The starting design is an antibody Fv directed at a bacterial phosphocarrier protein.

Target sequence: MLEQDIVVSNRLGLHARASAKLVQLVSRFKSGVWLLNKGREVNAQSIMGVMMLAAGMGTSLTVRADGPDEVDALAAVIDLFNRKFDEGA

Starting design: VH: QVQLVQSGAEVKKPGSSVKVSCKASGYTSDRYLMHWVRQAPGQGLEWIGVINMLDDDAAYNQKFKGRATITADKSTSTAYMELSSLRSEDTAVYYCARYVISLTRGGKEEDVWGQGTLVTVSS VL: QIQLTQSPSSLSASVGDRVTITCSASSSVKNVYWYQQKPGKAPKAWIYKASNLQSGVPSRFSGSGSGTDYTLTISSLQPEDFATYYCQQGQYLPLTFGGGTKVEIK

Structure prediction before any mutation:
Amino acid sequence: MLEQDIVVSNRLGLHARASAKLVQLVSRFKSGVWLLNKGREVNAQSIMGVMMLAAGMGTSLTVRADGPDEVDALAAVIDLFNRKFDEGA
Amino acid sequence: QVQLVQSGAEVKKPGSSVKVSCKASGYTSDRYLMHWVRQAPGQGLEWIGVINMLDDDAAYNQKFKGRATITADKSTSTAYMELSSLRSEDTAVYYCARYVISLTRGGKEEDVWGQGTLVTVSS
Amino acid sequence: QIQLTQSPSSLSASVGDRVTITCSASSSVKNVYWYQQKPGKAPKAWIYKASNLQSGVPSRFSGSGSGTDYTLTISSLQPEDFATYYCQQGQYLPLTFGGGTKVEIK
Repeated sequence: MLEQDIVVSNRLGLHARASAKLVQLVSRFKSGVWLLNKGREVNAQSIMGVMMLAAGMGTSLTVRADGPDEVDALAAVIDLFNRKFDEGA
Repeated sequence: QVQLVQSGAEVKKPGSSVKVSCKASGYTSDRYLMHWVRQAPGQGLEWIGVINMLDDDAAYNQKFKGRATITADKSTSTAYMELSSLRSEDTAVYYCARYVISLTRGGKEEDVWGQGTLVTVSS
Repeated sequence: QIQLTQSPSSLSASVGDRVTITCSASSSVKNVYWYQQKPGKAPKAWIYKASNLQSGVPSRFSGSGSGTDYTLTISSLQPEDFATYYCQQGQYLPLTFGGGTKVEIK
């Protein structure tokens, strides 16, 4: 089980399109992935959970990955956030 | 305890539009998702789309994109689904459904449905 | 999008029978959800995350499966279990439902 803090940096945050990209990415891995914010925990494999989090730009999140490929899963998720979900801004 | 109350049944002509409302009550948080699902007579369930009631962010089943518009009025805790260019195949019961995750660890996941709104499209 | 195929589409069974309903996904999903719907009523959430019973669901119901193949089982059918059951995947948009399985009394 690995955890790493990140900050949402794309302008629109975890809106429906970004949430869908995250779910698609996470679903390629065998590990479970969760997003944690202010005592709230959502399964990143659930589009409904990720959307409900409604994390805007500047929001601090913890990403948790747990499973056989957790190192690769965590790295991929962090990379997606750092690339601002490929939204340019 | 959440209750969802939908607007009444409607009869529409082909080519017109319908707007169904769904009012939520009995919950103190504005953080939830409202889904729209329809069911044609004798048929299964079909997802139309979802709106995040907090920020009005919406997503649609591609089948309905261009014809369906989901909106929200946070001041009245009401979601709306509008379907345009109606045709006979759109005759169905339209449901709203509210998805809520408890903020506490080990909390409940709740999936509450409105009573349904029959929309009949006939010439 | 993920197509969910339920089997059978309908079945007739006697009170006390063991009933099994299947839900097959066109590609792997992490979990499915099950709903019970009685005529003229909205669907009710029944089983979440493949195997977890919603509050108030009798213990004769169970769910299992992973990947592409999921099942809902009723170990001893009761009169109040006659309904249509739907599976649903909530992982990918669009959310999709199976075609339903109608359970009728023989």

Residues are numbered sequentially along each chain, not by an antibody scheme. All structures and binding effects here are computed predictions, not measurements.

The Fv sits over a helical, methionine-rich stretch of the target. Heavy-chain Leu33, His35, Val50, Tyr99 and Ile101 gather around target Met48, Met51 and Met52, while light-chain Leu93 and Leu95 cover target Ile47 and Met48. Nearby, heavy-chain Arg31 lies against target Arg40, and heavy-chain Arg105 forms a salt bridge with target Glu41. Each trial alters the template, meaning the best design so far.

## Trial 1: CDR-H1

Would swapping the template for the heavy-chain Arg31→Lys variant improve predicted binding?

Result: No, it is a lateral change, and the template stays.

Arg31 rests against target Arg40 and hydrogen-bonds to the backbone of target Met52 and Leu53. Lysine gives up these contacts while remaining a positive charge near Arg40. Light-chain Lys30 also loses its bond to the target Phe29 backbone. The contacts do not explain why these losses are tolerated.

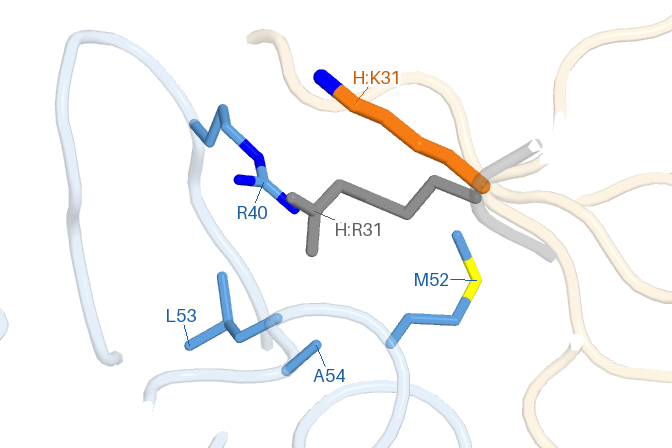
Heavy-chain Arg31→Lys, with the old side chain gray, the new one orange, and target Arg40, Met52, Leu53 and Ala54 blue. Dashes in these pictures mark polar contacts in a single prediction; a bond that most other predictions lack is treated as absent in the text.

## Trial 2: CDR-L3

Does light-chain Tyr92→Phe help predicted binding, hurt it, or neither?

Result: It helps, and this variant becomes the template.

Removing the hydroxyl ends a hydrogen bond to target Ser27, but the ring still lies against Gln24 and Ser27 and now reaches Val23. This helical patch may prefer a nonpolar ring. The gain comes although light-chain Lys30 and Gln91 lose hydrogen bonds and light-chain Leu95 loses contact with target Met48.

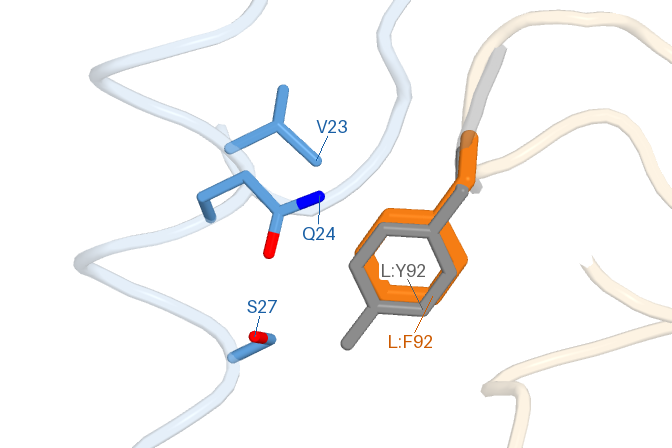
Light-chain Tyr92→Phe beside target Val23, Gln24 and Ser27.

## Trial 3: CDR-H1 and CDR-H3

How does predicted affinity change with heavy-chain Leu33→Phe and Ile101→Leu together?

Result: It falls sharply, and neither substitution is kept.

In the template, Leu33 spans target Met48, Met51 and Met52, and Ile101 meets Met52. The variant cannot be placed reliably, so its contacts are unknown. A larger ring or shifted branching could spoil a close fit, but neither can be blamed alone.

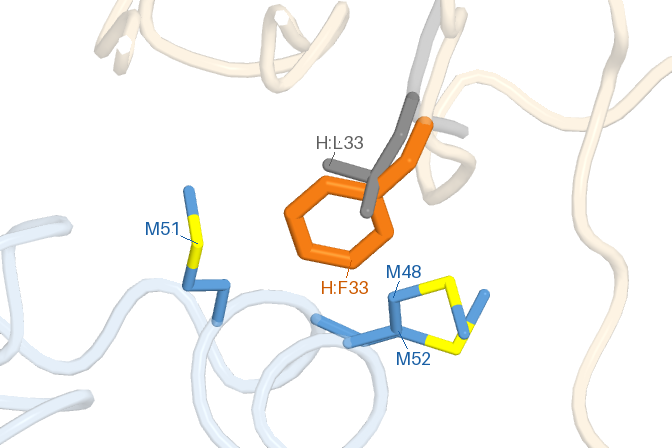
Heavy-chain Leu33→Phe with target Met48, Met51 and Met52.

## Trial 4: CDR-H1

Is the heavy-chain Arg31→Asp variant predicted to bind worse than the template?

Result: Yes, worse, so the template stands.

Aspartate removes the like-charge pairing with target Arg40, but also the packing against it. It settles against target Met52 and forms no salt bridge. Reversing a charge apparently is not enough when the opposite charges do not pair.

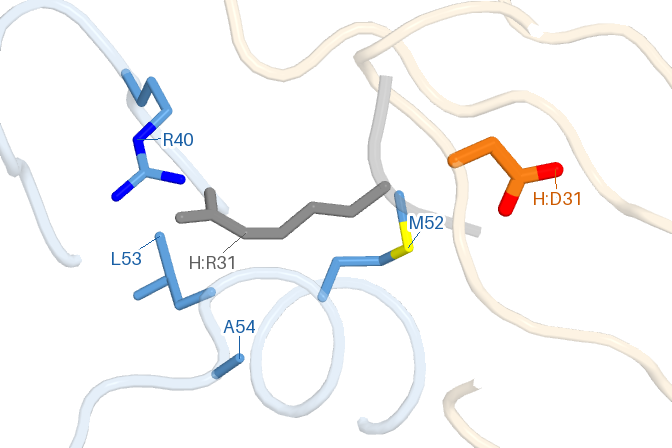
Heavy-chain Arg31→Asp near target Arg40, Met52 and Leu53.

## Trial 5: CDR-H3

What does heavy-chain Thr104→Arg do to computed affinity?

Result: It leaves it about unchanged, and threonine stays.

Threonine only grazes target Gly39, and arginine only grazes target Glu41, without a salt bridge. Light-chain Leu95 regains contact with target Met48, but position 104 itself seems peripheral.

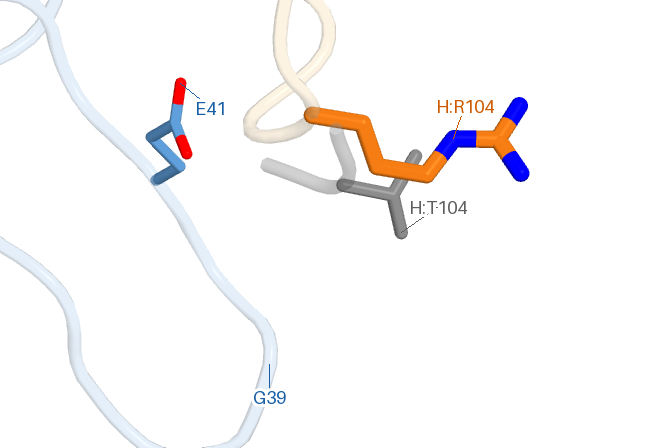
Heavy-chain Thr104→Arg near target Gly39 and Glu41.

## Trial 6: CDR-H2 and CDR-L3

Do heavy-chain Asn52→Ile and light-chain Gln91→Leu make a better predicted binder?

Result: No, a far worse one, and both are discarded.

Asn52 hydrogen-bonds to the target Met51 backbone, while Gln91 skims target Val23, Ser27, Gln45 and Ile47. No dependable model of the variant complex emerges. An isoleucine side chain cannot make that bond, which is a plausible cause, though the effects are not separated.

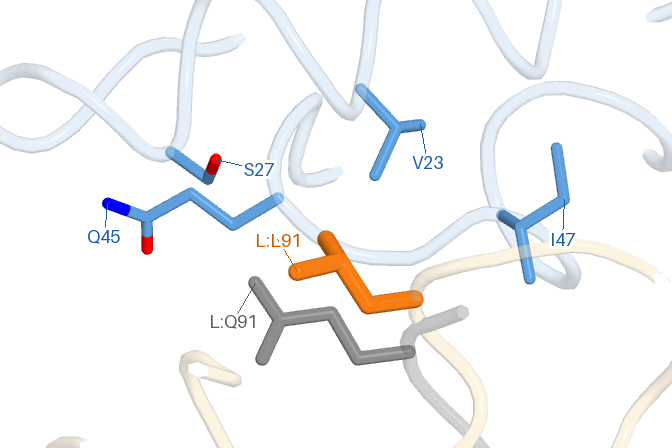
Light-chain Gln91→Leu with target Val23, Ser27, Gln45 and Ile47.

## Trial 7: CDR-H1 and CDR-H2

Would adopting heavy-chain His35→Tyr and Asp57→Glu improve modelled binding?

Result: No, it is a setback, and the template is retained.

Tyr35 meets target Met48 as histidine does. Glu57 keeps contact with target His15 but loses aspartate's packing and backbone hydrogen bond at target Ala16. The longer acid may fit poorly, although tyrosine could also contribute. New contacts from heavy-chain Val50 and light-chain Leu95 to target Met48 do not compensate.

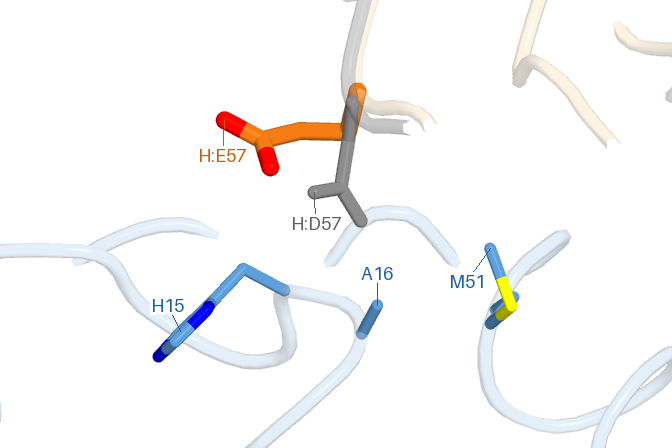
Heavy-chain Asp57→Glu beside target His15, Ala16 and Met51.

## Trial 8: CDR-H3

Is heavy-chain Leu103→Phe helpful, harmful or neutral for predicted binding?

Result: Helpful, and Phe103 joins the template.

Like leucine, phenylalanine lies against target Arg40 and Val42, with a backbone-to-backbone hydrogen bond to target Glu41. It also reaches target Met52. The likely benefit is broader nonpolar coverage, linking the strand to the helix without sacrificing existing contacts.

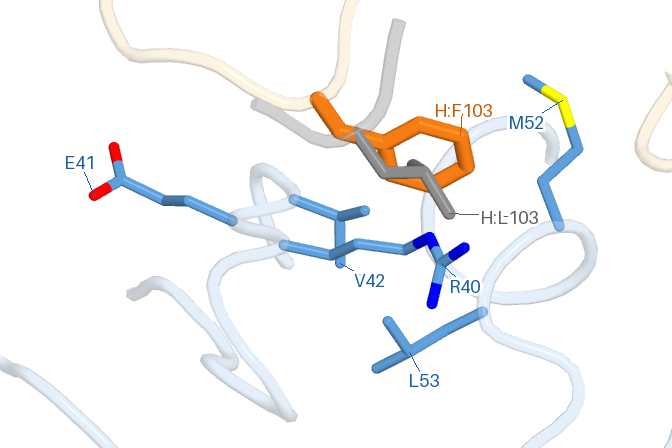
Heavy-chain Leu103→Phe with target Arg40, Glu41, Val42 and Met52.

## Trial 9: CDR-H2

What change in predicted affinity follows heavy-chain Asp55→Asn?

Result: It falls steeply, so aspartate stays.

Asp55 only brushes target Ala54, and the variant has no trustworthy placement. Because asparagine is similar in size but neutral, the charge may matter. The contacts themselves do not explain so large a loss.

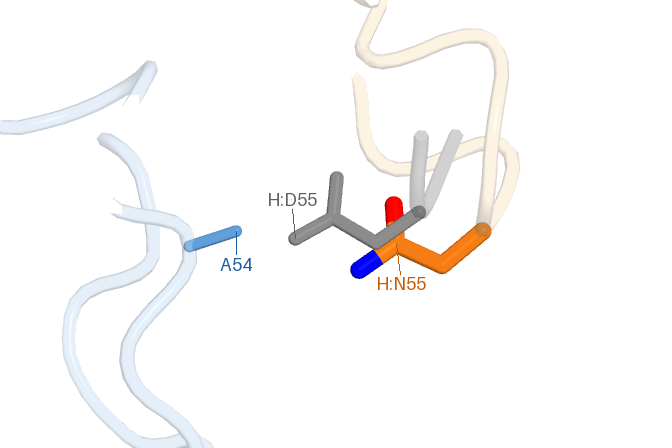
Heavy-chain Asp55→Asn, overlaid on the template's pose, near target Ala54.

## Trial 10: CDR-H3

Is the variant with heavy-chain Ile101→Tyr and Phe103→Ser expected to bind worse than the template?

Result: Yes, worse, and neither is carried forward.

Tyr101 keeps isoleucine's contact with target Met52 and adds Val42 and Gly49. Ser103 retains contact with target Arg40 and the backbone bond to Glu41, but loses Val42 and Met52. Losing the ring at 103 is a reasonable explanation, though Tyr101 is not tested alone.

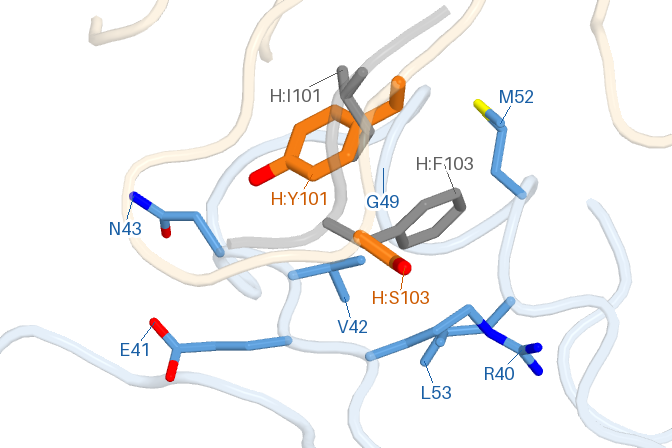
Heavy-chain Phe103→Ser and Ile101→Tyr with target Arg40, Glu41, Val42, Gly49 and Met52.

## Trial 11: CDR-H1 and CDR-L3

What do heavy-chain Arg31→Phe and light-chain Phe92→Ser do to predicted affinity?

Result: They lower it, and the template stands.

Phe31 loses arginine's bonds to the target backbone and only skims target Arg40 and Met52. Ser92 leaves target Val23, Gln24 and Ser27, just brushing Ile47. Either loss could matter. Elsewhere, heavy-chain Asp57 loses packing with target Ala16, heavy-chain Ile101 gains target Val42, and light-chain Gly90 gains a backbone bond to target Ile47.

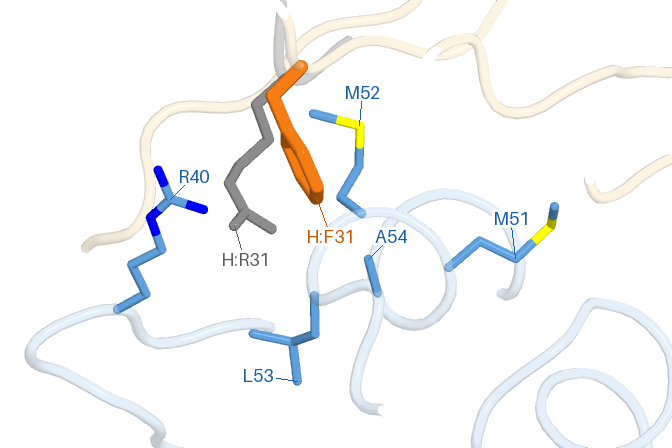
Heavy-chain Arg31→Phe near target Arg40, Met52 and Leu53.

## Trial 12: CDR-L3

Does light-chain Gly90→Ile make a better binder in the model?

Result: No, a worse one, so glycine stays.

Glycine lightly touches target Ser46, Ile47 and Met48. Isoleucine presses against Met48, and light-chain Gln91 gains a hydrogen bond to target Ser27. These gains do not account for the decline; perhaps the loop needs glycine's small size or flexibility.

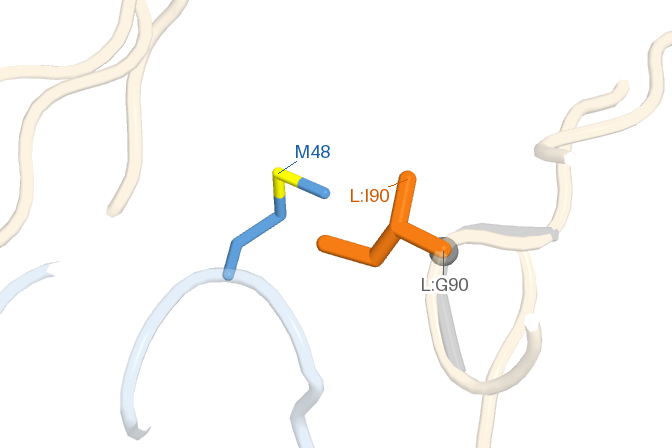
Light-chain Gly90→Ile beside target Met48.

## Trial 13: CDR-H1 and CDR-L3

Would heavy-chain His35→Met with light-chain Leu93→Tyr improve on the template's predicted binding?

Result: No, it is a large setback, and both are dropped.

His35 contacts target Met48, and Leu93 contacts target Ile47. The variant's position on the target is too uncertain to assign contacts. Either substitution might disturb the fit around these neighbouring helix residues.

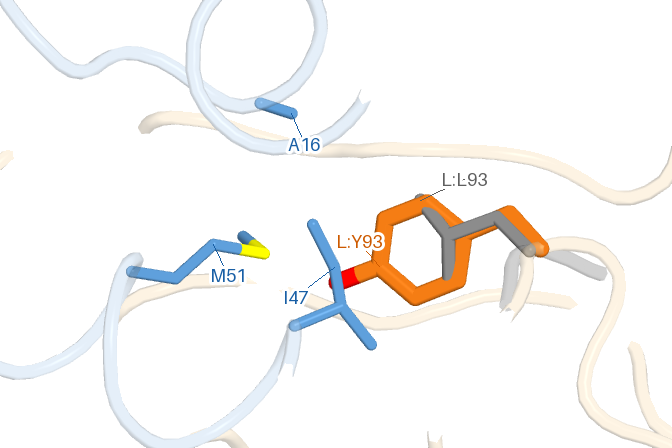
Light-chain Leu93→Tyr, overlaid on the template's pose, with target Ala16, Ile47 and Met51.

## Trial 14: CDR-H1 and CDR-H3

Do heavy-chain Arg31→Asp and Asp111→Tyr together help predicted binding, hurt it, or neither?

Result: They help, and both enter the template.

Asp31 gives up arginine's packing and its bonds to the target backbone, but turns the like-charge pairing with target Arg40 into a salt bridge. Asp111 has no stable target contact, whereas Tyr111 reaches target Met48. Light-chain Gln91 also gains a backbone-to-backbone bond with target Ile47.

Asp31 alone hurts in trial 4, where it forms no bridge, so its value seems to depend on context, possibly heavy-chain Tyr111 or Phe103. Neither new substitution can take sole credit.

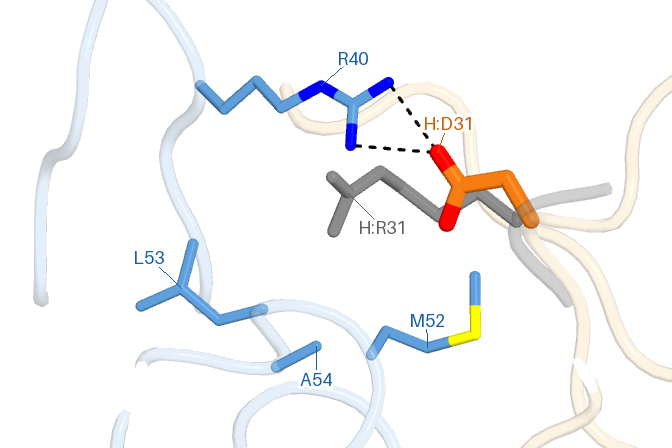
Heavy-chain Arg31→Asp with target Arg40, Met52, Leu53 and Ala54.

## Trial 15: CDR-H2

How does predicted affinity respond to heavy-chain Asn52→Leu?

Result: It falls, and asparagine stays.

Leucine loses the hydrogen bond to the target Met51 backbone and only grazes Met51, Met52 and Ala54. Heavy-chain Arg105 also loses packing with target Glu41, and light-chain Gln91 its bond to target Ile47. Together with trial 6, this suggests that position 52 needs a hydrogen-bonding side chain.

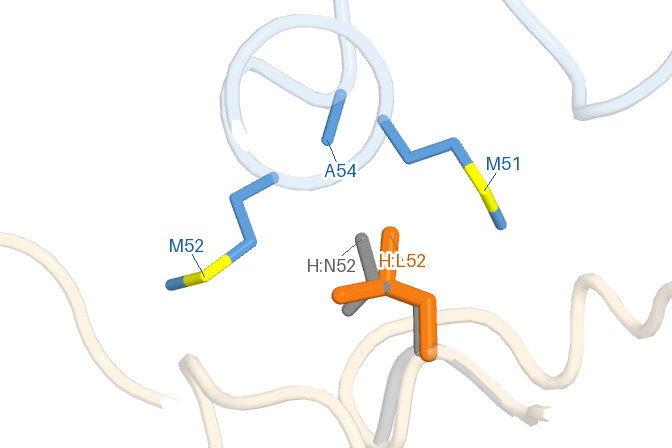
Heavy-chain Asn52→Leu beside target Met51, Met52 and Ala54.

## What the target wants

The best design comes from trial 14 and is predicted to bind far better than the start, with a confidently modelled interface. It carries light-chain Tyr92→Phe and heavy-chain Arg31→Asp, Leu103→Phe and Asp111→Tyr.

Final design: VH: QVQLVQSGAEVKKPGSSVKVSCKASGYTSDDYLMHWVRQAPGQGLEWIGVINMLDDDAAYNQKFKGRATITADKSTSTAYMELSSLRSEDTAVYYCARYVISFTRGGKEEYVWGQGTLVTVSS VL: QIQLTQSPSSLSASVGDRVTITCSASSSVKNVYWYQQKPGKAPKAWIYKASNLQSGVPSRFSGSGSGTDYTLTISSLQPEDFATYYCQQGQFLPLTFGGGTKVEIK

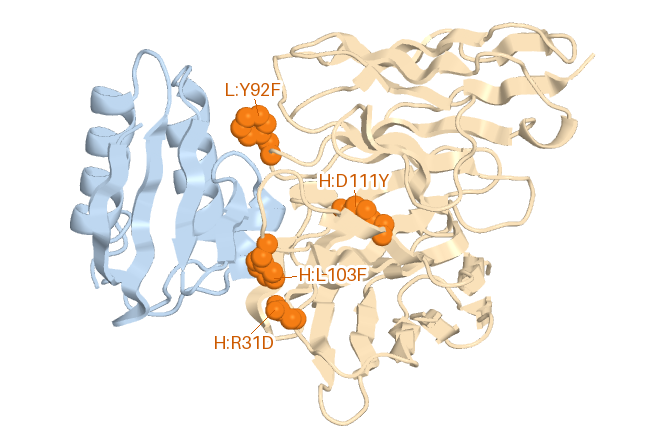
The final complex, with the target pale blue, the binder pale orange, and side chains that differ from the start as orange spheres.

The predictions favor close, largely nonpolar coverage of target Ile47, Met48, Met51 and Met52, supplied by heavy-chain Leu33, His35, Val50, Tyr99, Ile101 and Tyr111 and light-chain Tyr33, Leu93 and Leu95. The clearest individual gains come from phenylalanine at heavy-chain 103, spanning target Val42 and Met52, and at light-chain 92, reaching target Val23.

Around this core, they favor keeping heavy-chain Asn52 and Asp57, which bond to the target backbone, along with heavy-chain Asp55 and light-chain Gly90, despite their faint contacts. Heavy-chain Arg105 and Asp31 complement the charges of target Glu41 and Arg40, although Asp31 is favored only in the design that also has Phe103 and Tyr111.

They disfavor a hydrophobic residue at heavy-chain 52, neutralizing heavy-chain Asp55, and bulk at light-chain 90. Paired substitutions also caution against reshaping heavy-chain Leu33, His35 and Ile101 or light-chain Leu93, and against shrinking either new phenylalanine to serine.